# Designing a minibinder against a DUF4327 protein

The starting design is a 73-residue helical minibinder that rests mainly its first and third helices against the target, a DUF4327 domain-containing protein from Cyanobacteriota.

Starting design: SELSEEARERLKISIADEMMQVIEELERETGEPSAEEMYAAADRVVERAARESPEAGEIAERLMRRFVERKPQ

Target, possibly a single domain of the protein: MAPSTSTVQYSIEFIKEEARTLVKNGFVGRQQPIYTLCQYIPAREWAVVESELEKYDFLLRDRIVDLMGREDWGND

Computed backbone of the complex, before any changes:
Amino acid sequence: MAPSTSTVQYSIEFIKEEARTLVKNGFVGRQQPIYTLCQYIPAREWAVVESELEKYDFLLRDRIVDLMGREDWGND
Amino acid sequence: SELSEEARERLKISIADEMMQVIEELERETGEPSAEEMYAAADRVVERAARESPEAGEIAERLMRRFVERKPQ
């Protein structure tokens, strides 16, 4: 049986989870701009991340909390 | 290409920090700047970057769109 999907790389959901991990570990803050994430993502991978963010209408100056999603405000 | 991936990444972050600073100053002065006001402020950063190198200017132009432009036509 061959796997028919390999979609976890750089989906918007993966990017959101990566941001949550960085916030949890104290590398970035919820109120910091999204572009600060690029310090923690290899340059080759960041270009793909930027494309995904643009697809979902996230600006690089938006806050990381806006990326993580609203349900994360009370659940952390 | 003249710049490594790492140098290009550092340049992008430096320009993004500069754009964030000018937008924050504009917000402090005006409260809630319009898209036109934000473009004008970011465009000053683009002009400065372009004077340093064509590559910096290109990066700054792409960043300006990603910083201020929401819901293009």

Binder helix 1 runs past target Ala43, Cys38 and Tyr35, while helix 3 and the following loop cover the target's stretch from Glu54 to Asp62. All structures and outcomes here are computed rather than measured.

Each design edits the template, meaning the best binder so far. Edited residues are always the binder's, and their partners are the target's.

## Design 1

Problem: Ala16, Asp17 and Phe67 all contact target Tyr35, and Phe67 also meets Leu60 and Arg61. What follows from Ala16→Phe, Asp17→Glu and Phe67→Met?

Solution: They are predicted to destabilize the complex severely, leaving no reliable placement. Crowding around Tyr35 is plausible, but no single edit can be blamed.

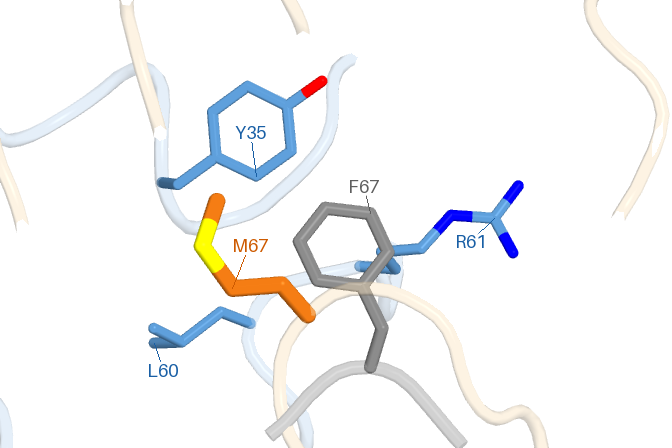
Phe67→Met near target Tyr35, Leu60 and Arg61, with the old side chain gray, the new one orange and target residues blue. Throughout, dashed lines are the polar contacts of just the one model drawn; the text goes by what most predictions agree on, which may be fewer bonds.

## Design 2

Problem: Glu5 grazes target Ala43, and Ile13 lies against Cys38 and Gln39. What do Glu5→Asp and Ile13→Phe do?

Solution: Predicted binding is essentially unchanged, so the template stays. Phe13 additionally reaches target Tyr35, while Asp5 only brushes Ala43 and Arg44.

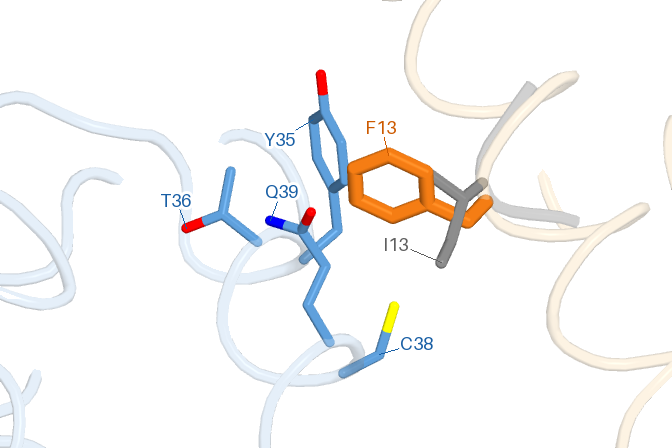
Ile13→Phe beside target Tyr35, Thr36, Cys38 and Gln39.

## Design 3

Problem: Glu9 in helix 1 rests on target Ala43. How does Glu9→Gln fare?

Solution: It is predicted to improve binding and enters the template. Gln9 hydrogen-bonds to the backbone of target Cys38 and Ile41. Its amide can donate hydrogen bonds, as a charged carboxylate cannot, which probably explains the gain.

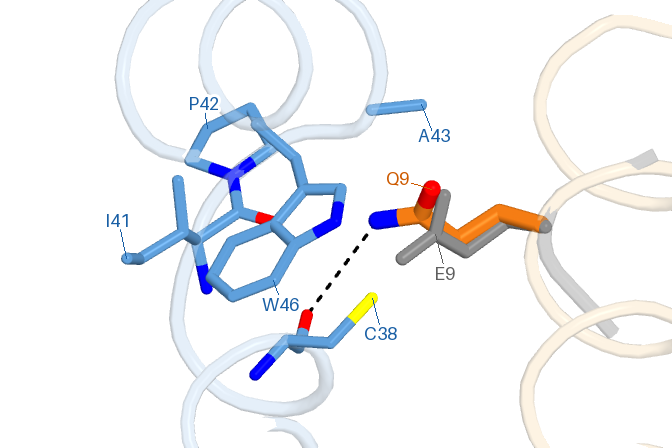
Glu9→Gln among target Cys38, Ile41 and Ala43.

## Design 4

Problem: Asp17 hydrogen-bonds to target Tyr35, Phe67 contacts Tyr35, Leu60 and Arg61, and Glu69 skims Leu59. What about Asp17→Met, Phe67→Val and Glu69→Arg?

Solution: The combination is predicted to impair binding greatly, and no clear arrangement emerges. Losing both a polar partner and aromatic packing at Tyr35 may be responsible.

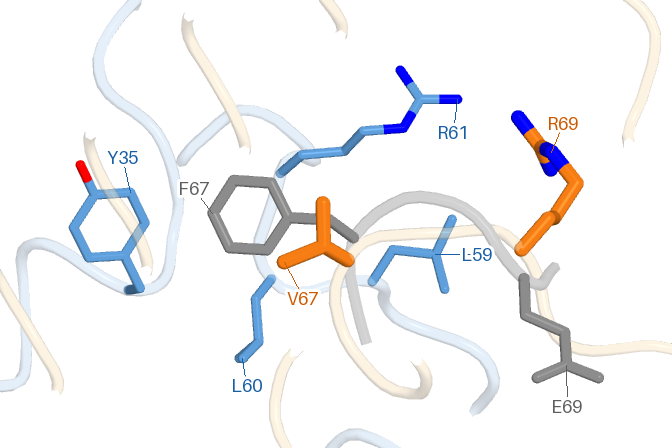
Phe67→Val and Glu69→Arg near target Tyr35, Leu59, Leu60 and Arg61.

## Design 5

Problem: What happens when Asp17→Tyr alone replaces the hydrogen-bond partner of target Tyr35?

Solution: Strong destabilization is predicted, with the binder's position uncertain. A bulky ring probably cannot reproduce the small carboxylate's bonding geometry.

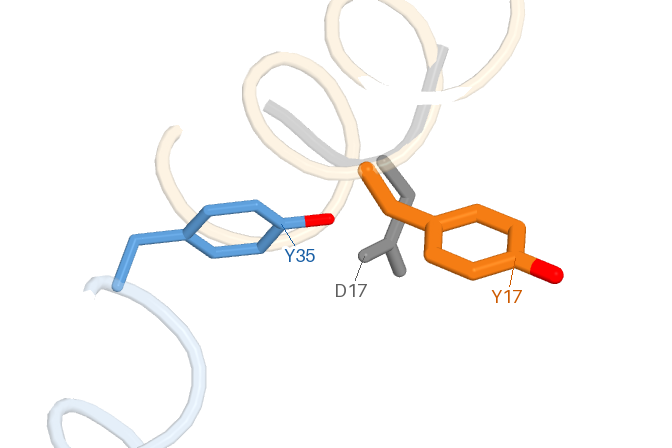
Asp17→Tyr beside target Tyr35, overlaid on the template's pose.

## Design 6

Problem: Glu5 lightly touches target Ala43 and Arg44, Lys12 grazes Trp46 and Glu50, and Ile13 sits on Cys38 and Gln39. How do Glu5→Met, Lys12→Asn and Ile13→Ala fare?

Solution: Together they are predicted to impair binding severely, yielding no dependable interface. Ile13 had the firmest contacts, so shortening it is a plausible but unproven cause.

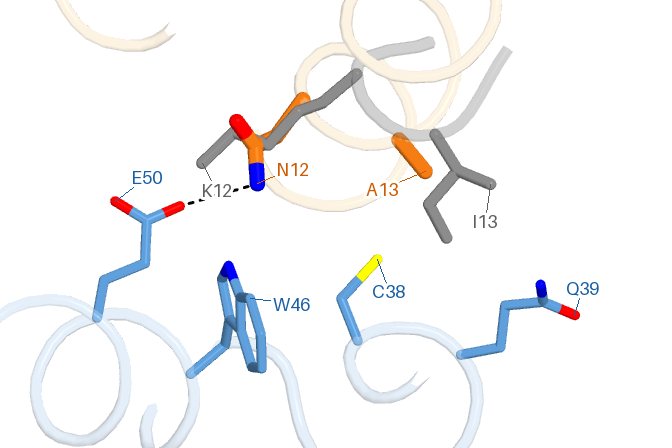
Ile13→Ala and Lys12→Asn near target Cys38, Gln39, Trp46 and Glu50.

## Design 7

Problem: Gln9 bonds to the target backbone at Cys38 and Ile41. What does Gln9→Leu do?

Solution: It is predicted to destabilize the complex. Leu9 lies against target Cys38, Ala43 and Trp46, but nonpolar packing apparently cannot replace the amide's hydrogen bonds.

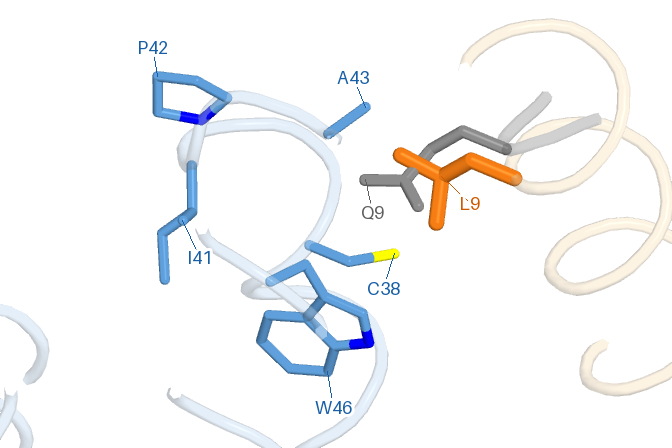
Gln9→Leu among target Cys38, Ile41, Ala43 and Trp46.

## Design 8

Problem: Ala16 sits against target Tyr35. What is the effect of Ala16→Ile?

Solution: This edit is predicted to impair binding sharply, and the binder finds no convincing position. The space beside Tyr35 probably fits a methyl group but not a larger, branched side chain.

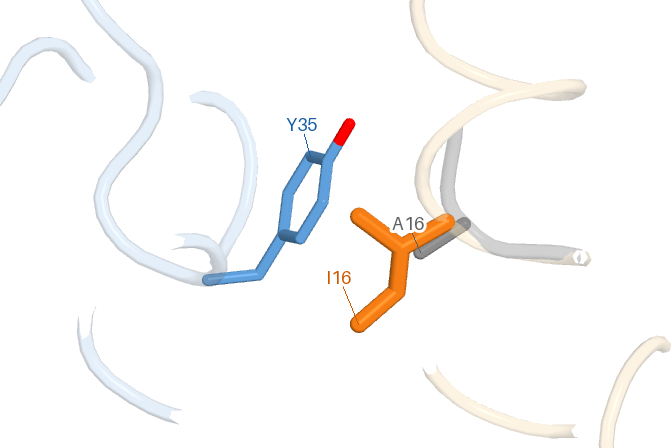
Ala16→Ile beside target Tyr35, overlaid on the template's pose.

## Design 9

Problem: Gln9 bonds to target Cys38 and Ile41, Arg66 contacts Glu54, Phe58 and Leu60, and Phe67 meets Tyr35, Leu60 and Arg61. What comes of Gln9→Leu, Arg66→Ile and Phe67→Gln?

Solution: The complex is predicted to be greatly destabilized, with no trustworthy geometry. Leu9 alone cost less, suggesting that the helix 3 edits add to the damage.

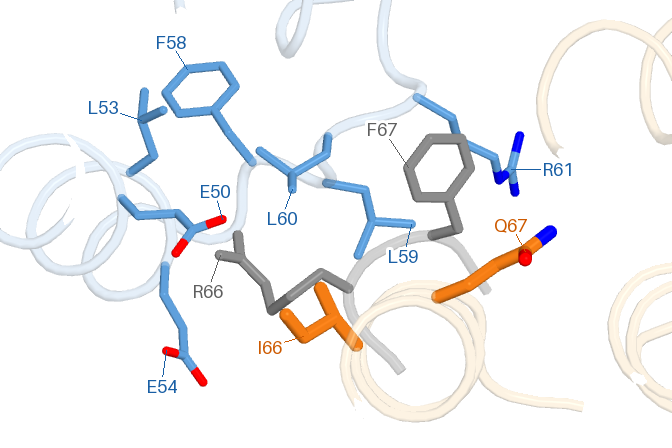
Arg66→Ile and Phe67→Gln near target Glu54, Phe58, Leu60 and Arg61, overlaid on the template's pose.

## Design 10

Problem: Ile13 touches target Cys38 and Gln39, and Asp17 bonds to Tyr35. How do Ile13→Phe and Asp17→Glu fare?

Solution: The pair is predicted to stabilize the complex and is kept. Phe13 extends over target Tyr35 and Thr36, Glu17 retains the hydrogen bond, and binder Arg66 gains a salt bridge to target Glu50. Phe13 brought no evident gain in design 2, so the longer acid, or the pairing, may matter.

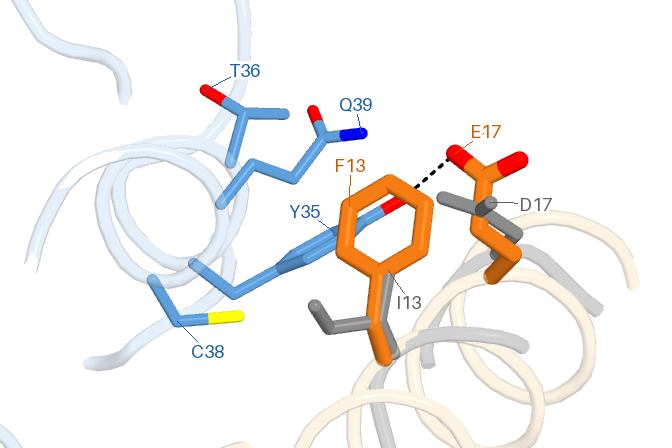
Ile13→Phe and Asp17→Glu beside target Tyr35, Thr36, Cys38 and Gln39.

## Design 11

Problem: Glu17 now hydrogen-bonds to target Tyr35. What does Glu17→Arg do?

Solution: Binding is predicted to be severely impaired, with no settled placement. Arginine is long, positive and a hydrogen-bond donor, whereas this site seems to prefer an acceptor.

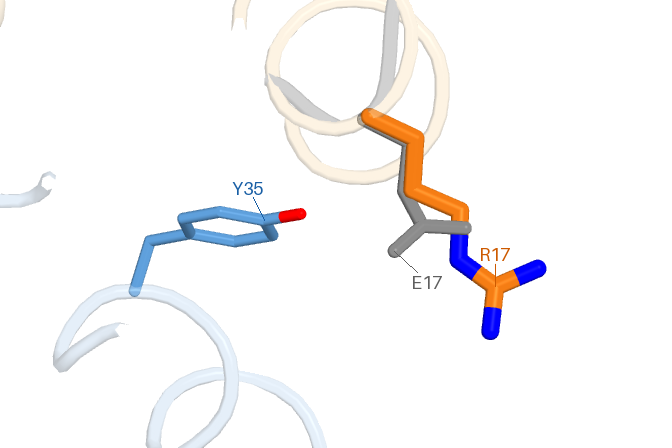
Glu17→Arg beside target Tyr35, overlaid on the template's pose.

## Design 12

Problem: Lys12 forms a salt bridge with target Glu50, Thr30 has no lasting contact, and Phe67 meets Tyr35, Leu60 and Arg61. What about Lys12→Ile, Thr30→Val and Phe67→Met?

Solution: These edits are predicted to improve binding, and all join the template. Ile12 nestles against target Cys38 and Trp46, Met67 still covers Tyr35 and Leu60, and binder Glu5 now bonds to the target backbone. The new nonpolar packing may outweigh the lost salt bridge, though no edit is isolated.

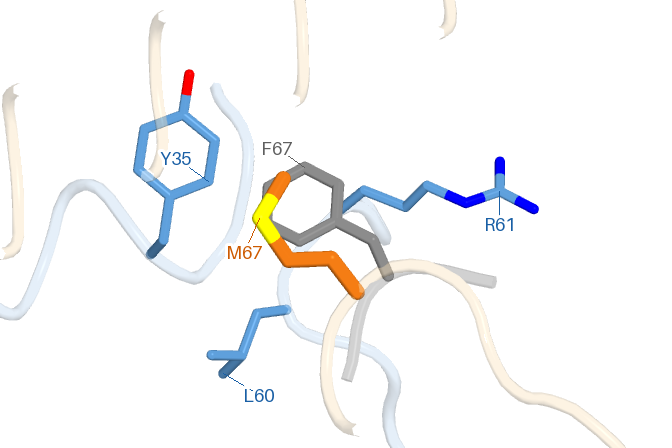
Phe67→Met near target Tyr35, Leu60 and Arg61.

## Design 13

Problem: Ala16 still rests on target Tyr35. How does Ala16→Phe fare in this template?

Solution: It is predicted to destabilize the complex greatly. Phe16 reaches target Tyr35, Cys38, Trp46 and Leu60, but binder Ile12 loses Cys38. As with isoleucine here, bulk probably disturbs a close fit, despite the wider contact.

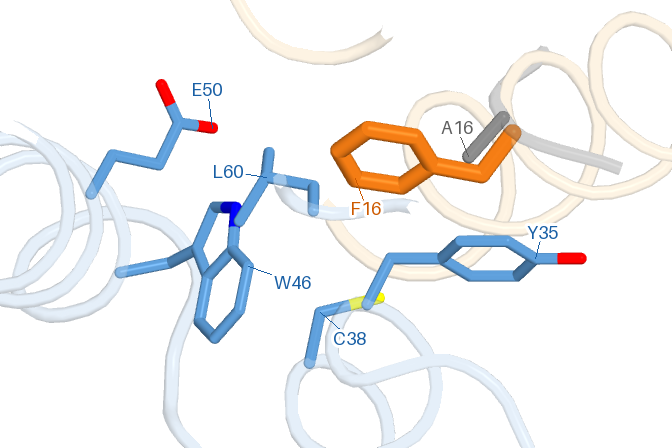
Ala16→Phe among target Tyr35, Cys38, Trp46 and Leu60.

## Design 14

Problem: Gln9 bonds to the target backbone, Phe13 covers Tyr35, Thr36, Cys38 and Gln39, and Arg66 pairs with Glu50 and Glu54. What follows from Gln9→Ser, Phe13→Ile and Arg66→Leu?

Solution: The set is predicted to impair binding. Ser9 hardly reaches the target, Ile13 loses Thr36, and Leu66 keeps the packing without the salt bridges. Any of these losses could contribute.

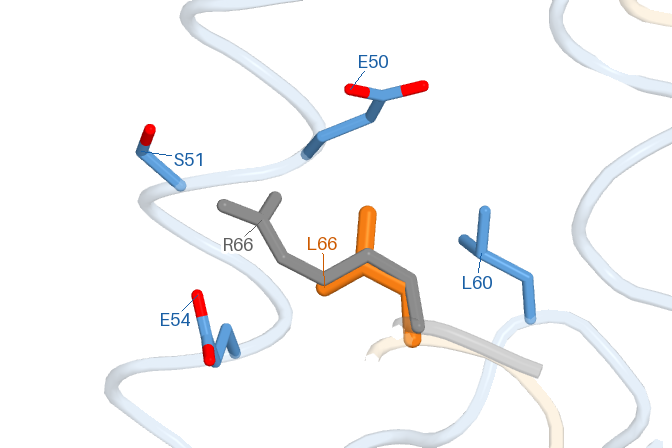
Arg66→Leu near target Glu50, Glu54 and Leu60.

## Design 15

Problem: Glu5 bonds to the backbone of target Ala43 and Arg44, while the binder's own Arg44 and Pro72 lack stable contacts. What do Glu5→Asp, Arg44→Pro and Pro72→Gly do?

Solution: They are predicted to stabilize the complex and are carried forward. Asp5 keeps the backbone bonds, touches target Pro42 and forms a salt bridge with target Arg44, a possible source of the gain. Gly72 merely brushes target Asp57, and contacts reveal no role for Pro44.

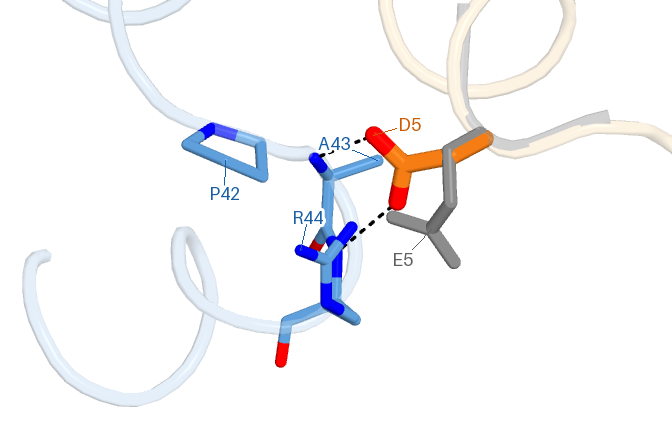
Glu5→Asp beside target Pro42, Ala43 and Arg44.

## Design 16

Problem: Phe13 covers target Tyr35, Cys38 and Gln39, Glu69 skims Leu59, and Arg70 bonds to Asp57 and Asp62. How do Phe13→Ile, Glu69→His and Arg70→Val fare?

Solution: A large impairment of binding is predicted, with no reliable arrangement. Earlier templates tolerated Ile13, so losing Arg70's polar contacts is a reasonable suspect.

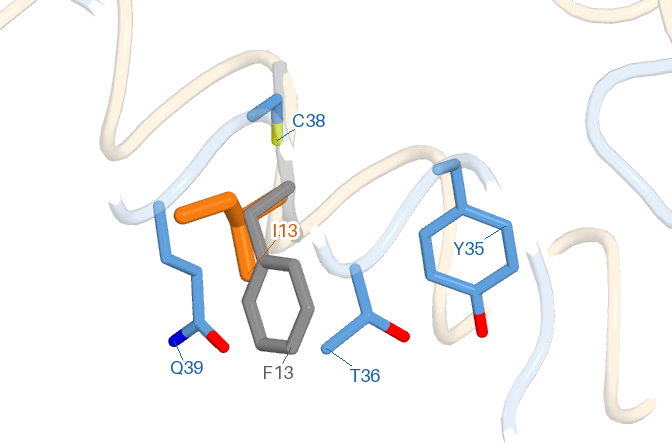
Phe13→Ile near target Tyr35, Cys38 and Gln39, overlaid on the template's pose.

## Design 17

Problem: Met20 touches target Tyr35 and Arg61, Arg66 pairs with Glu50 and Glu54, and Arg70 with Asp62. What comes of Met20→Leu, Arg66→Leu and Arg70→Glu?

Solution: The edits are predicted to destabilize the complex. Leu20 trades target Arg61 for Pro33, Leu66 cannot form salt bridges, and Glu70 disengages. Removing positive charge opposite an acidic surface probably contributes.

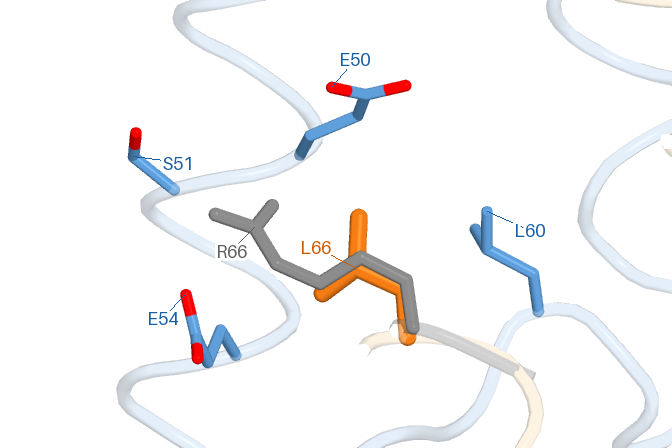
Arg66→Leu near target Glu50, Glu54 and Leu60.

## What the target wants

Design 15 is the best overall and is predicted to bind far better than the start. It carries Glu5→Asp, Glu9→Gln, Lys12→Ile, Ile13→Phe, Asp17→Glu, Thr30→Val, Arg44→Pro, Phe67→Met and Pro72→Gly.

Final design: SELSDEARQRLIFSIAEEMMQVIEELEREVGEPSAEEMYAAADPVVERAARESPEAGEIAERLMRRMVERKGQ

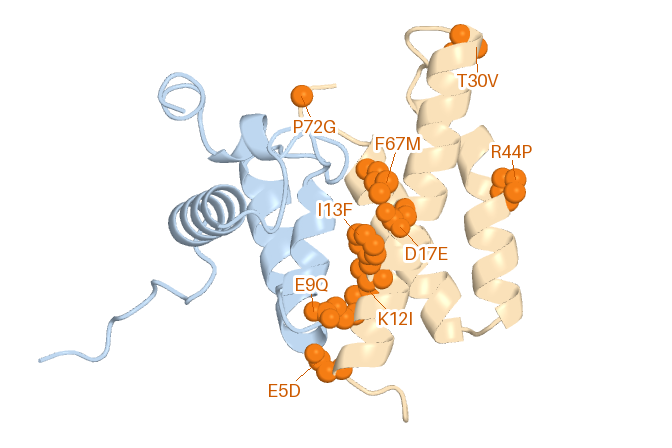
The final complex, with the target pale blue, the binder pale orange and side chains that differ from the start as orange spheres.

Single edits give the clearest lessons, all on binder helix 1. The predictions favor glutamine at 9 to hydrogen-bond with the target backbone, a small alanine at 16 against target Tyr35, and an acid at 17 beside that same ring.

Grouped edits more tentatively support aspartate at binder position 5 near target Arg44, isoleucine at 12 against target Cys38 and Trp46, and sizable nonpolar residues at 13, 20 and 67 around target Tyr35. They also favor arginines at 66 and 70, facing target Glu50, Glu54 and Asp62.

The predictions argue against enlarging position 16, replacing the acid at 17 with an aromatic or basic residue, giving up the amide at 9, or stripping positive charge from 66 and 70.